# Design review: a minibinder against MazF

The target is the mRNA interferase MazF from Alphaproteobacteria.

Target sequence: MRRCDVVIVALPGDKPRPALVLQSDELLQSASVLVCPFTSGLEFASPHRVVLEPATANGLRSASVLMTEKMQAIRREKCGDVIGHLTASEMAVVEPQLAFVLGLGSTGTS

Starting binder sequence: ESAAVREAKRLVEMFIINTFGVPPEDFEVIVDRVERKSKKGDPYLALFLKIRRKNGKVSDLLLGATYTEEDLN

Computed backbone of the complex, before any changes:
């Protein structure tokens, strides 16, 4: 499991769902994993979130909304199967929104 | 500070450095600890991560990192 993988996660009180792995590859051996969960259904889209289309490579079965503001660290044992991986093009859409929710887009972008 | 908290901070630090190129001296990850109860009433310790820039600005969005007491020990 490495950065940009899509994995199934078991969040407290929730059914298993896809999540994007965000942690740096040099931290692949850590006991915790930095992830950002997806939700299905376009009604959950918002300006700070990212909609991704299903693709064989990313493992998503339907249009999915990356909930950027729900980025969280979870224990590695809460992560299940890797179902896919985001492409560089998909990450290029995702990363500006992650910067925005972290407050980085207001001071460090052109 | 427990090992789990240090690790969560490092995950976020390295993500910011490597993804956005922010120098490590330009920001700090701050952890707030909040005691919470589960839906069943069991206590657990929630961790919230914040980003402080060196200019004193704190991010508008609070990152949540949730661990049980078992996870922190």
């Amino acid at each position: 499991m490495r950065r940009c993988d899509v994995v199934i996660v078991a969040l407290p009180g929730d059914k298993p769902r896809p999540a994007l792995v965000l942690q740096s590859d040099e931290l692949l051996q850590s006991a915790s994993v930095l992830v950002c969960p997806f939700t299905s259904g376009l009604e959950f889209a918002s300006p700070h979130r990212v909609v991704l289309e299903p693709a064989t490579a990313n493992g998503l079965r339907s249009a999915s909304v990356l909930m950027t503001e729900k980025m969280q660290a979870i224990r590695r044992e809460k992560c299940g199967d890797v179902i896919g991986h985001l492409t560089a093009s998909e990450m290029a859409v995702v990363e500006p929104q992650l910067a925005f929710v972290l407050g980085l887009g207001s001071t460090g972008t052109s | 500070e427990s090992a789990a908290v240090r690790e969560a901070k490092r995950l976020v630090e390295m993500f910011i450095i490597n993804t956005f190129g922010v120098p490590p001296e330009d920001f700090e990850v701050i952890v707030d600890r909040v005691e919470r109860k589960s839906k069943k009433g069991d206590p657990y310790l929630a961790l919230f991560l914040k980003i402080r820039r060196k200019n004193g600005k704190v991010s508008d969005l609070l990152l949540g990192a949730t661990y049980t007491e078992e996870d922190l020990n």

All structures and binding outcomes here are computed predictions, and none has been measured.

## The binder's tail and central contacts

Predicted affinity for the D71E variant stays about the same. Asp71, in the binder's tail loop, forms a salt bridge with the target's Arg75 but also lies near the like charge of the target's Glu77. The longer glutamate only grazes Arg75, while elsewhere binder Val22 and Arg53 pick up contacts with target Leu104 and Gly103. The starting design remains the template.

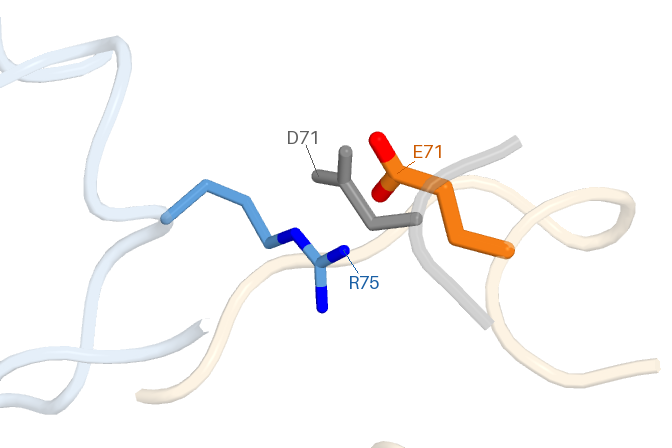
D71E beside the target's Arg75, with the old side chain in gray, the new one in orange and target residues in blue. In every panel, a dashed line is a polar contact in that particular model; the description keeps to bonds found in a majority of the models.

Carrying F15L, the binder forms a predicted interaction that matches the template's. Phe15, on the binder's first helix, lies against a hydrophobic patch formed by target Leu22, Leu34, Met71, Leu98 and Leu102. Leucine keeps only Leu34 and Met71, but binder Phe20 now reaches Leu102, which may compensate. Phe15 stays.

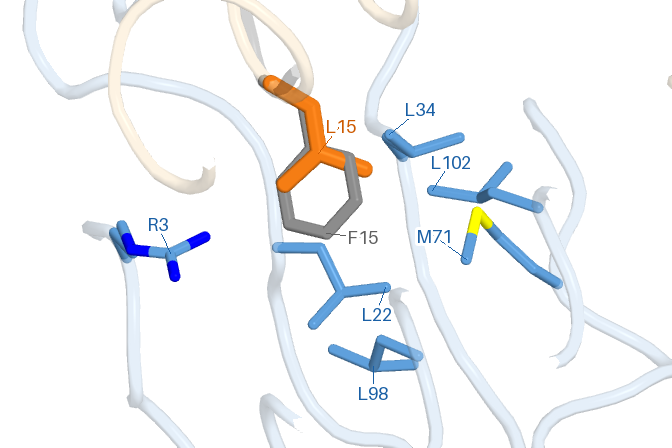
F15L among the target's Leu22, Leu34, Met71, Leu98 and Leu102.

With D71S in place, the binder is expected to perform on a par with the template, which is kept. Serine gives up the salt bridge to target Arg75 and finds no lasting partner. Together with D71E, this suggests that the bridge is worth little overall, perhaps because repulsion from target Glu77 offsets it.

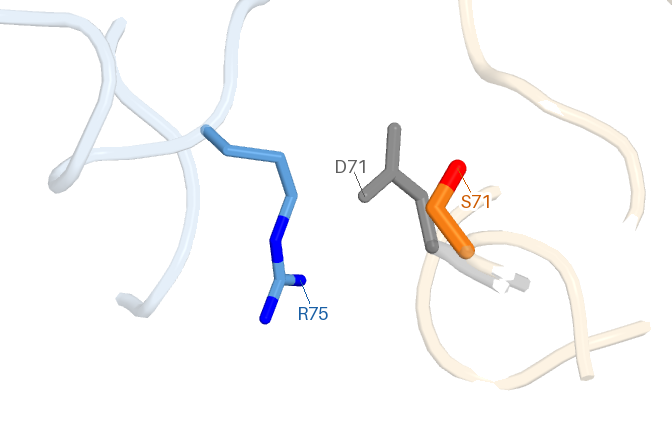
D71S near the target's Arg75.

In the modelled complex, the L61A variant binds about as favorably as the template. Leu61, on the binder's third strand, rests against target Val101. Alanine holds that contact and also meets Leu102, so a small side chain appears sufficient in this setting. Leu61 is retained.

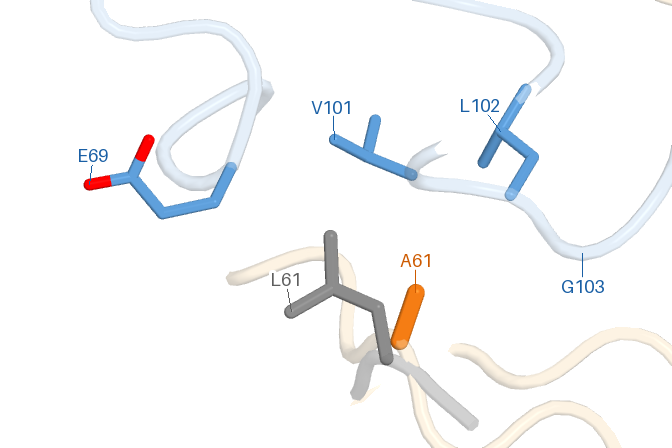
L61A with the target's Val101, Leu102 and Gly103.

Computationally, F20L looks like a wash. Phe20, at the end of the binder's first helix, spans target Glu95, Leu98, Ala99 and Leu104, whereas leucine reaches only Glu95 and Ala99. Binder Ile51 picks up Leu104 and Arg53 bonds to the backbone of target Gly103, possibly balancing this and smaller losses along the helix. The template is unchanged.

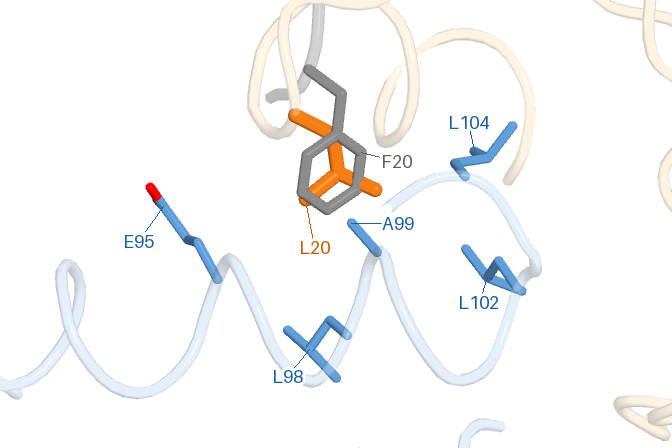
F20L alongside the target's Glu95, Leu98, Ala99 and Leu104.

## Around the target's Leu104

R53N leaves predicted affinity about where it is. Arg53, on the binder's second strand, leans against target Leu104, and the shorter asparagine loses touch with the target. The arginine's contact therefore seems to contribute little. The mutation is not adopted.

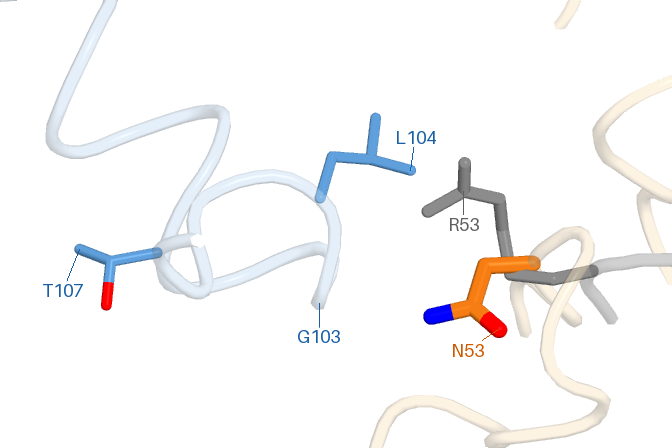
R53N near the target's Gly103, Leu104 and Thr107.

Carrying R53F, the binder is predicted to interact far more strongly than the template does. Phenylalanine meets the same target Leu104, but offers a rigid, nonpolar face in place of a flexible, charged chain. That probably suits leucine better than either arginine or asparagine does.

Other contacts shift too. Binder Val22 joins in at Leu104, and binder Lys39 and Lys40 reach target Gly13, while binder Leu61 and Leu63 let go of target Val101 and Met71, respectively. The gain may thus extend beyond the ring itself. The R53F variant becomes the template.

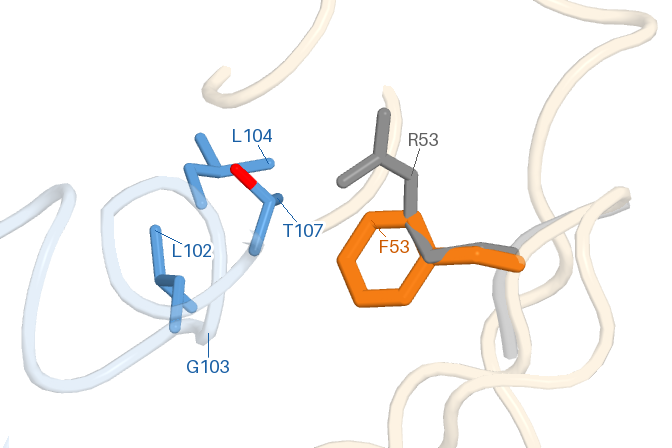
R53F with the target's Leu102, Gly103, Leu104 and Thr107.

## The binder's sheet and adjoining loops

With T68V in place, the binder falls far below the template in predicted binding. Neither threonine nor valine makes a persistent target contact from this position in the binder's tail. The visible losses lie elsewhere, as binder Lys40 and Asp42 come away from the target loop carrying Pro12 and Gly13. Replacing a hydroxyl with a methyl may disturb how the tail sits, but the local contacts do not explain so large a drop. Thr68 stays.

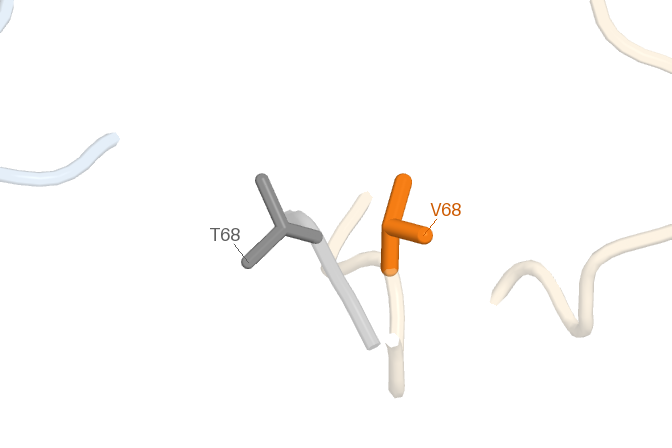
T68V, with no target residue close enough to be drawn.

In the modelled complex, the S38E variant binds more favorably than the template. Position 38, on the binder's first strand, does not engage the target with either side chain. The changes appear mainly on the first helix, where Arg10 gains target Leu28, Met14 gains target Gln23, and the Phe15 backbone hydrogen bonds to Gln23. In exchange, binder Leu11, Asn18 and Ala65 release target Leu27, Ser24 and Ala73, respectively.

The helix seems to settle differently, though the contacts do not show how a glutamate elsewhere causes this. S38E joins R53F in the template.

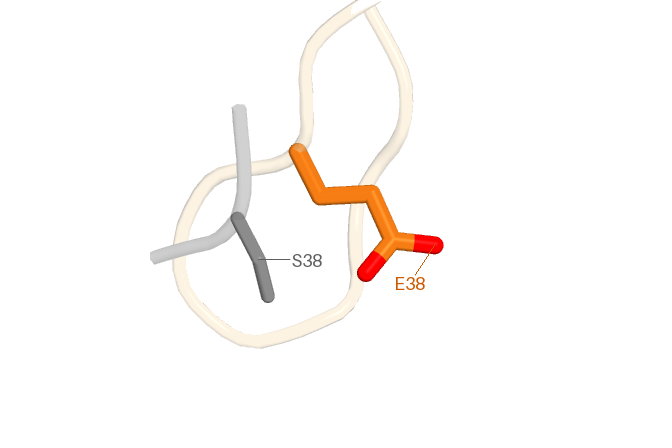
S38E, with no target residue near enough to appear.

By computation, S59K makes no real difference. Ser59, on the binder's third strand, hydrogen bonds to the backbone of target Leu102. Lysine instead lays its long chain along Val101, Leu102 and Gly103, and binder Arg10 gains a salt bridge to target Asp25. Trading the hydrogen bond for these contacts appears roughly even, and Ser59 is kept.

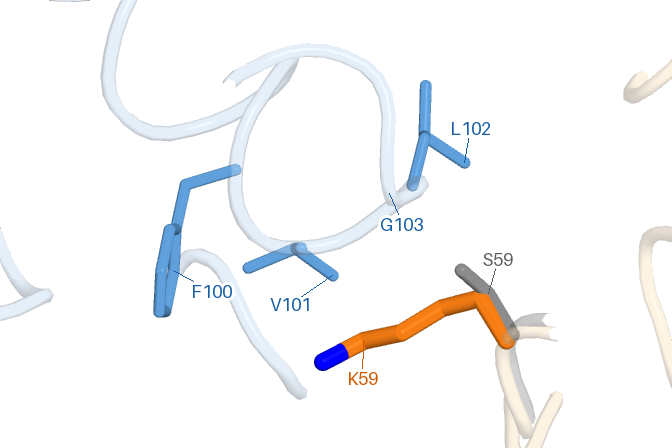
S59K beside the target's Phe100, Val101, Leu102 and Gly103.

## The binder's first helix

Predicted affinity for the F15N variant goes down. In the current template, Phe15 covers target Leu22, Leu34, Leu98 and Leu102. Asparagine hydrogen bonds to the Leu22 backbone and still touches Leu34, but abandons the rest, and binder Met14 and Asn18 lose target Gln23. Since leucine is tolerated here in the earlier template, the likely requirement is hydrophobic character rather than an aromatic ring. The mutation is dropped.

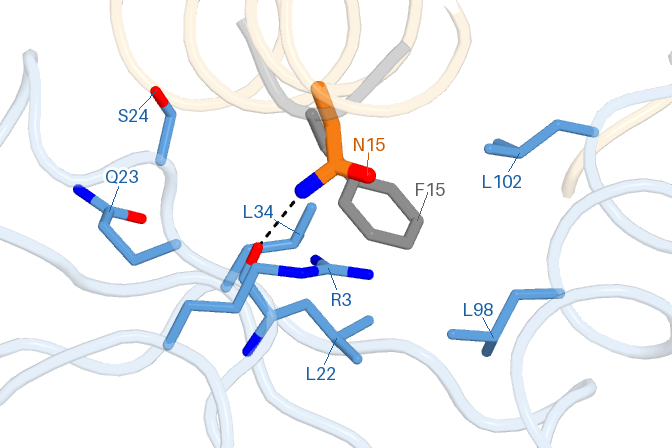
F15N among the target's Leu22, Gln23, Leu34, Leu98 and Leu102.

Carrying R10L, the binder forms a far weaker predicted interaction than the template. Arg10 lies against target Leu28, whereas leucine meets Leu27. Along the same helix, Met14, the Phe15 backbone and Asn18 all lose target Gln23, while Leu11 and Asn18 return to target Leu27 and Ser24.

This largely reverses the arrangement that arrives with S38E. Arginine's reach may help hold that arrangement, so a leucine facing a leucine is not automatically a better match. Arg10 remains.

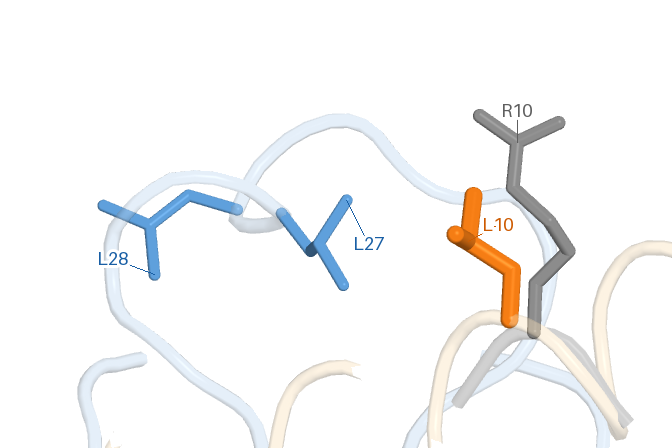
R10L next to the target's Leu27 and Leu28.

## The binder's tail and the sheet beside it

With Y67F in place, the binder is predicted to underperform the template. Tyr67, in the binder's tail, only brushes target Arg75, and phenylalanine makes an equally faint contact with target Ser32. The first helix again loses its contacts with target Leu28 and Gln23 and moves back toward Leu27 and Ser24. Removing the hydroxyl may act indirectly, and the template keeps its tyrosine.

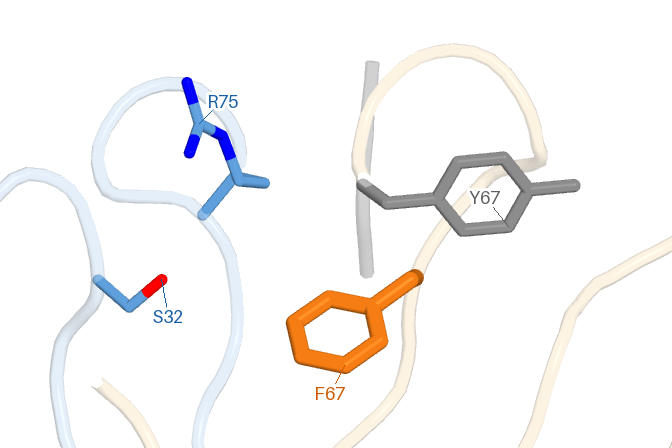
Y67F near the target's Ser32 and Arg75.

The modelled Y67W variant binds less favorably than the template. Tryptophan loses even the light touch on target Arg75, with no contact changes elsewhere. Both aromatic replacements lack tyrosine's hydroxyl, which hints that it matters, but such sparse contacts cannot establish why. Tyr67 stays.

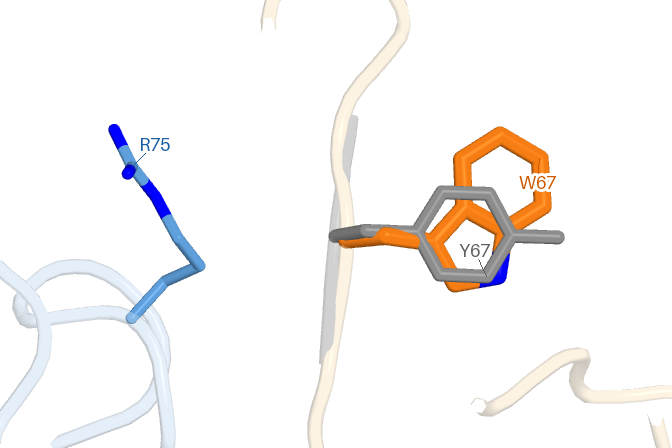
Y67W near the target's Arg75.

In the computed comparison, D42E looks like a downgrade. Asp42, on the binder's second strand, nestles against target Pro12 and Gly13 and hydrogen bonds to the Gly13 backbone. Glutamate preserves that bond and the Pro12 contact but fits less closely against Gly13, and binder Arg10 loses target Leu28. With the charge unchanged, the extra length is the probable cause. Asp42 is retained.

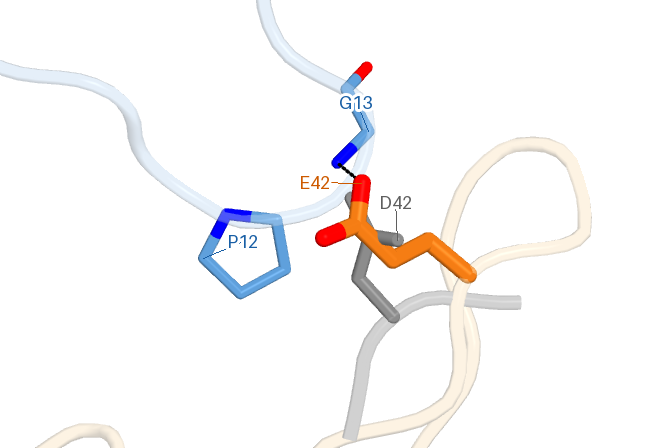
D42E against the target's Pro12 and Gly13.

L61I lowers predicted affinity. In this template, Leu61 reaches from the binder's third strand to target Met71. Isoleucine makes no sustained target contact, and the first helix once more slips from target Leu28 and Gln23. Alanine is tolerated in the starting design, so branching close to the backbone may matter more than size, although the templates differ. Leu61 stays.

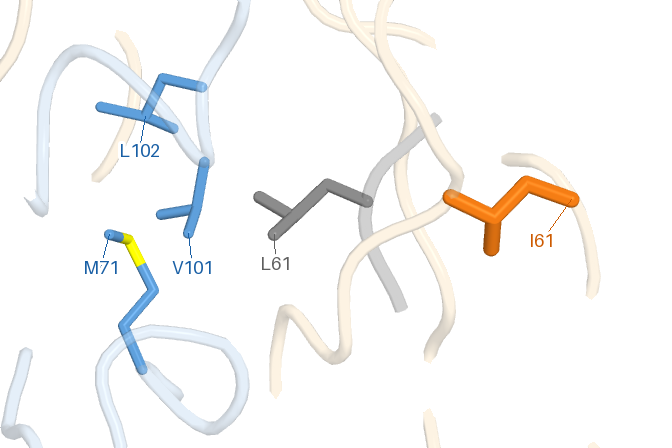
L61I with the target's Met71, Val101 and Leu102.

Carrying T68E, the binder forms a predicted interaction comparable to the template's. Thr68 by now touches target Arg75. Glutamate keeps that contact and adds a salt bridge, but also approaches the negative charge of target Glu77, and the effects may cancel as they seem to at binder position 71. Set beside T68V, this suggests that position 68 prefers a polar side chain. The template is unchanged.

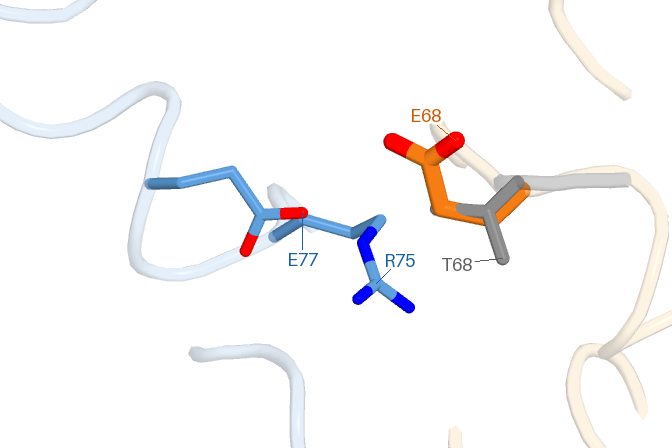
T68E beside the target's Arg75 and Glu77.

## The resulting interface

The best design carries R53F and S38E. It is predicted to bind far better than the starting design, and its interface is modelled with confidence.

Final binder sequence: ESAAVREAKRLVEMFIINTFGVPPEDFEVIVDRVERKEKKGDPYLALFLKIRFKNGKVSDLLLGATYTEEDLN

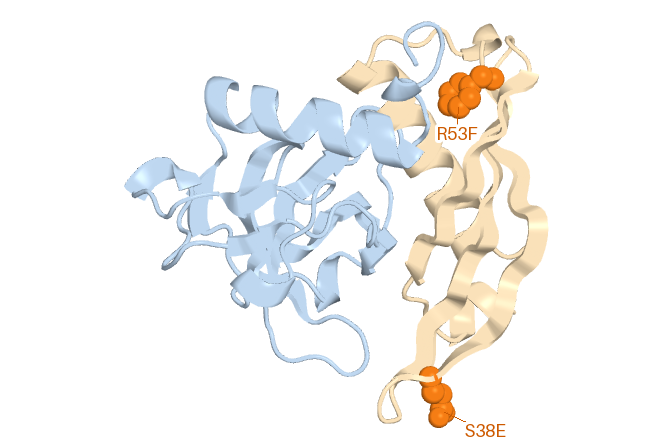
The whole final complex, with the target in pale blue, the binder in pale orange and the side chains changed by R53F and S38E as orange spheres.

The predictions favor nonpolar cover over the target's hydrophobic patch, from Leu22 and Leu34 across to Leu98, Leu102 and Leu104. Binder positions 15, 20 and 53 supply much of it. Phenylalanine at 53 gives the largest predicted gain, while leucine is tolerated individually at 15 and 20 in the starting design. Asparagine at 15 is disfavored.

Around that patch, the models favor Arg10 against target Leu28, the binder's first helix against target Gln23, and the short Asp42 at the backbone of target Gly13. They also favor glutamate at binder position 38, apparently for indirect reasons. Binder Gly64 and Thr66 pair with the backbone of target Ala73, though no step tests these positions.

Conservative substitutions can be costly. The predictions favor keeping binder Leu61, Tyr67 and a polar residue at 68, and avoiding leucine at 10, glutamate at 42, isoleucine at 61, other aromatics at 67 and valine at 68. Adding a salt bridge to target Arg75 brings no predicted benefit, plausibly because the target's Glu77 sits so close.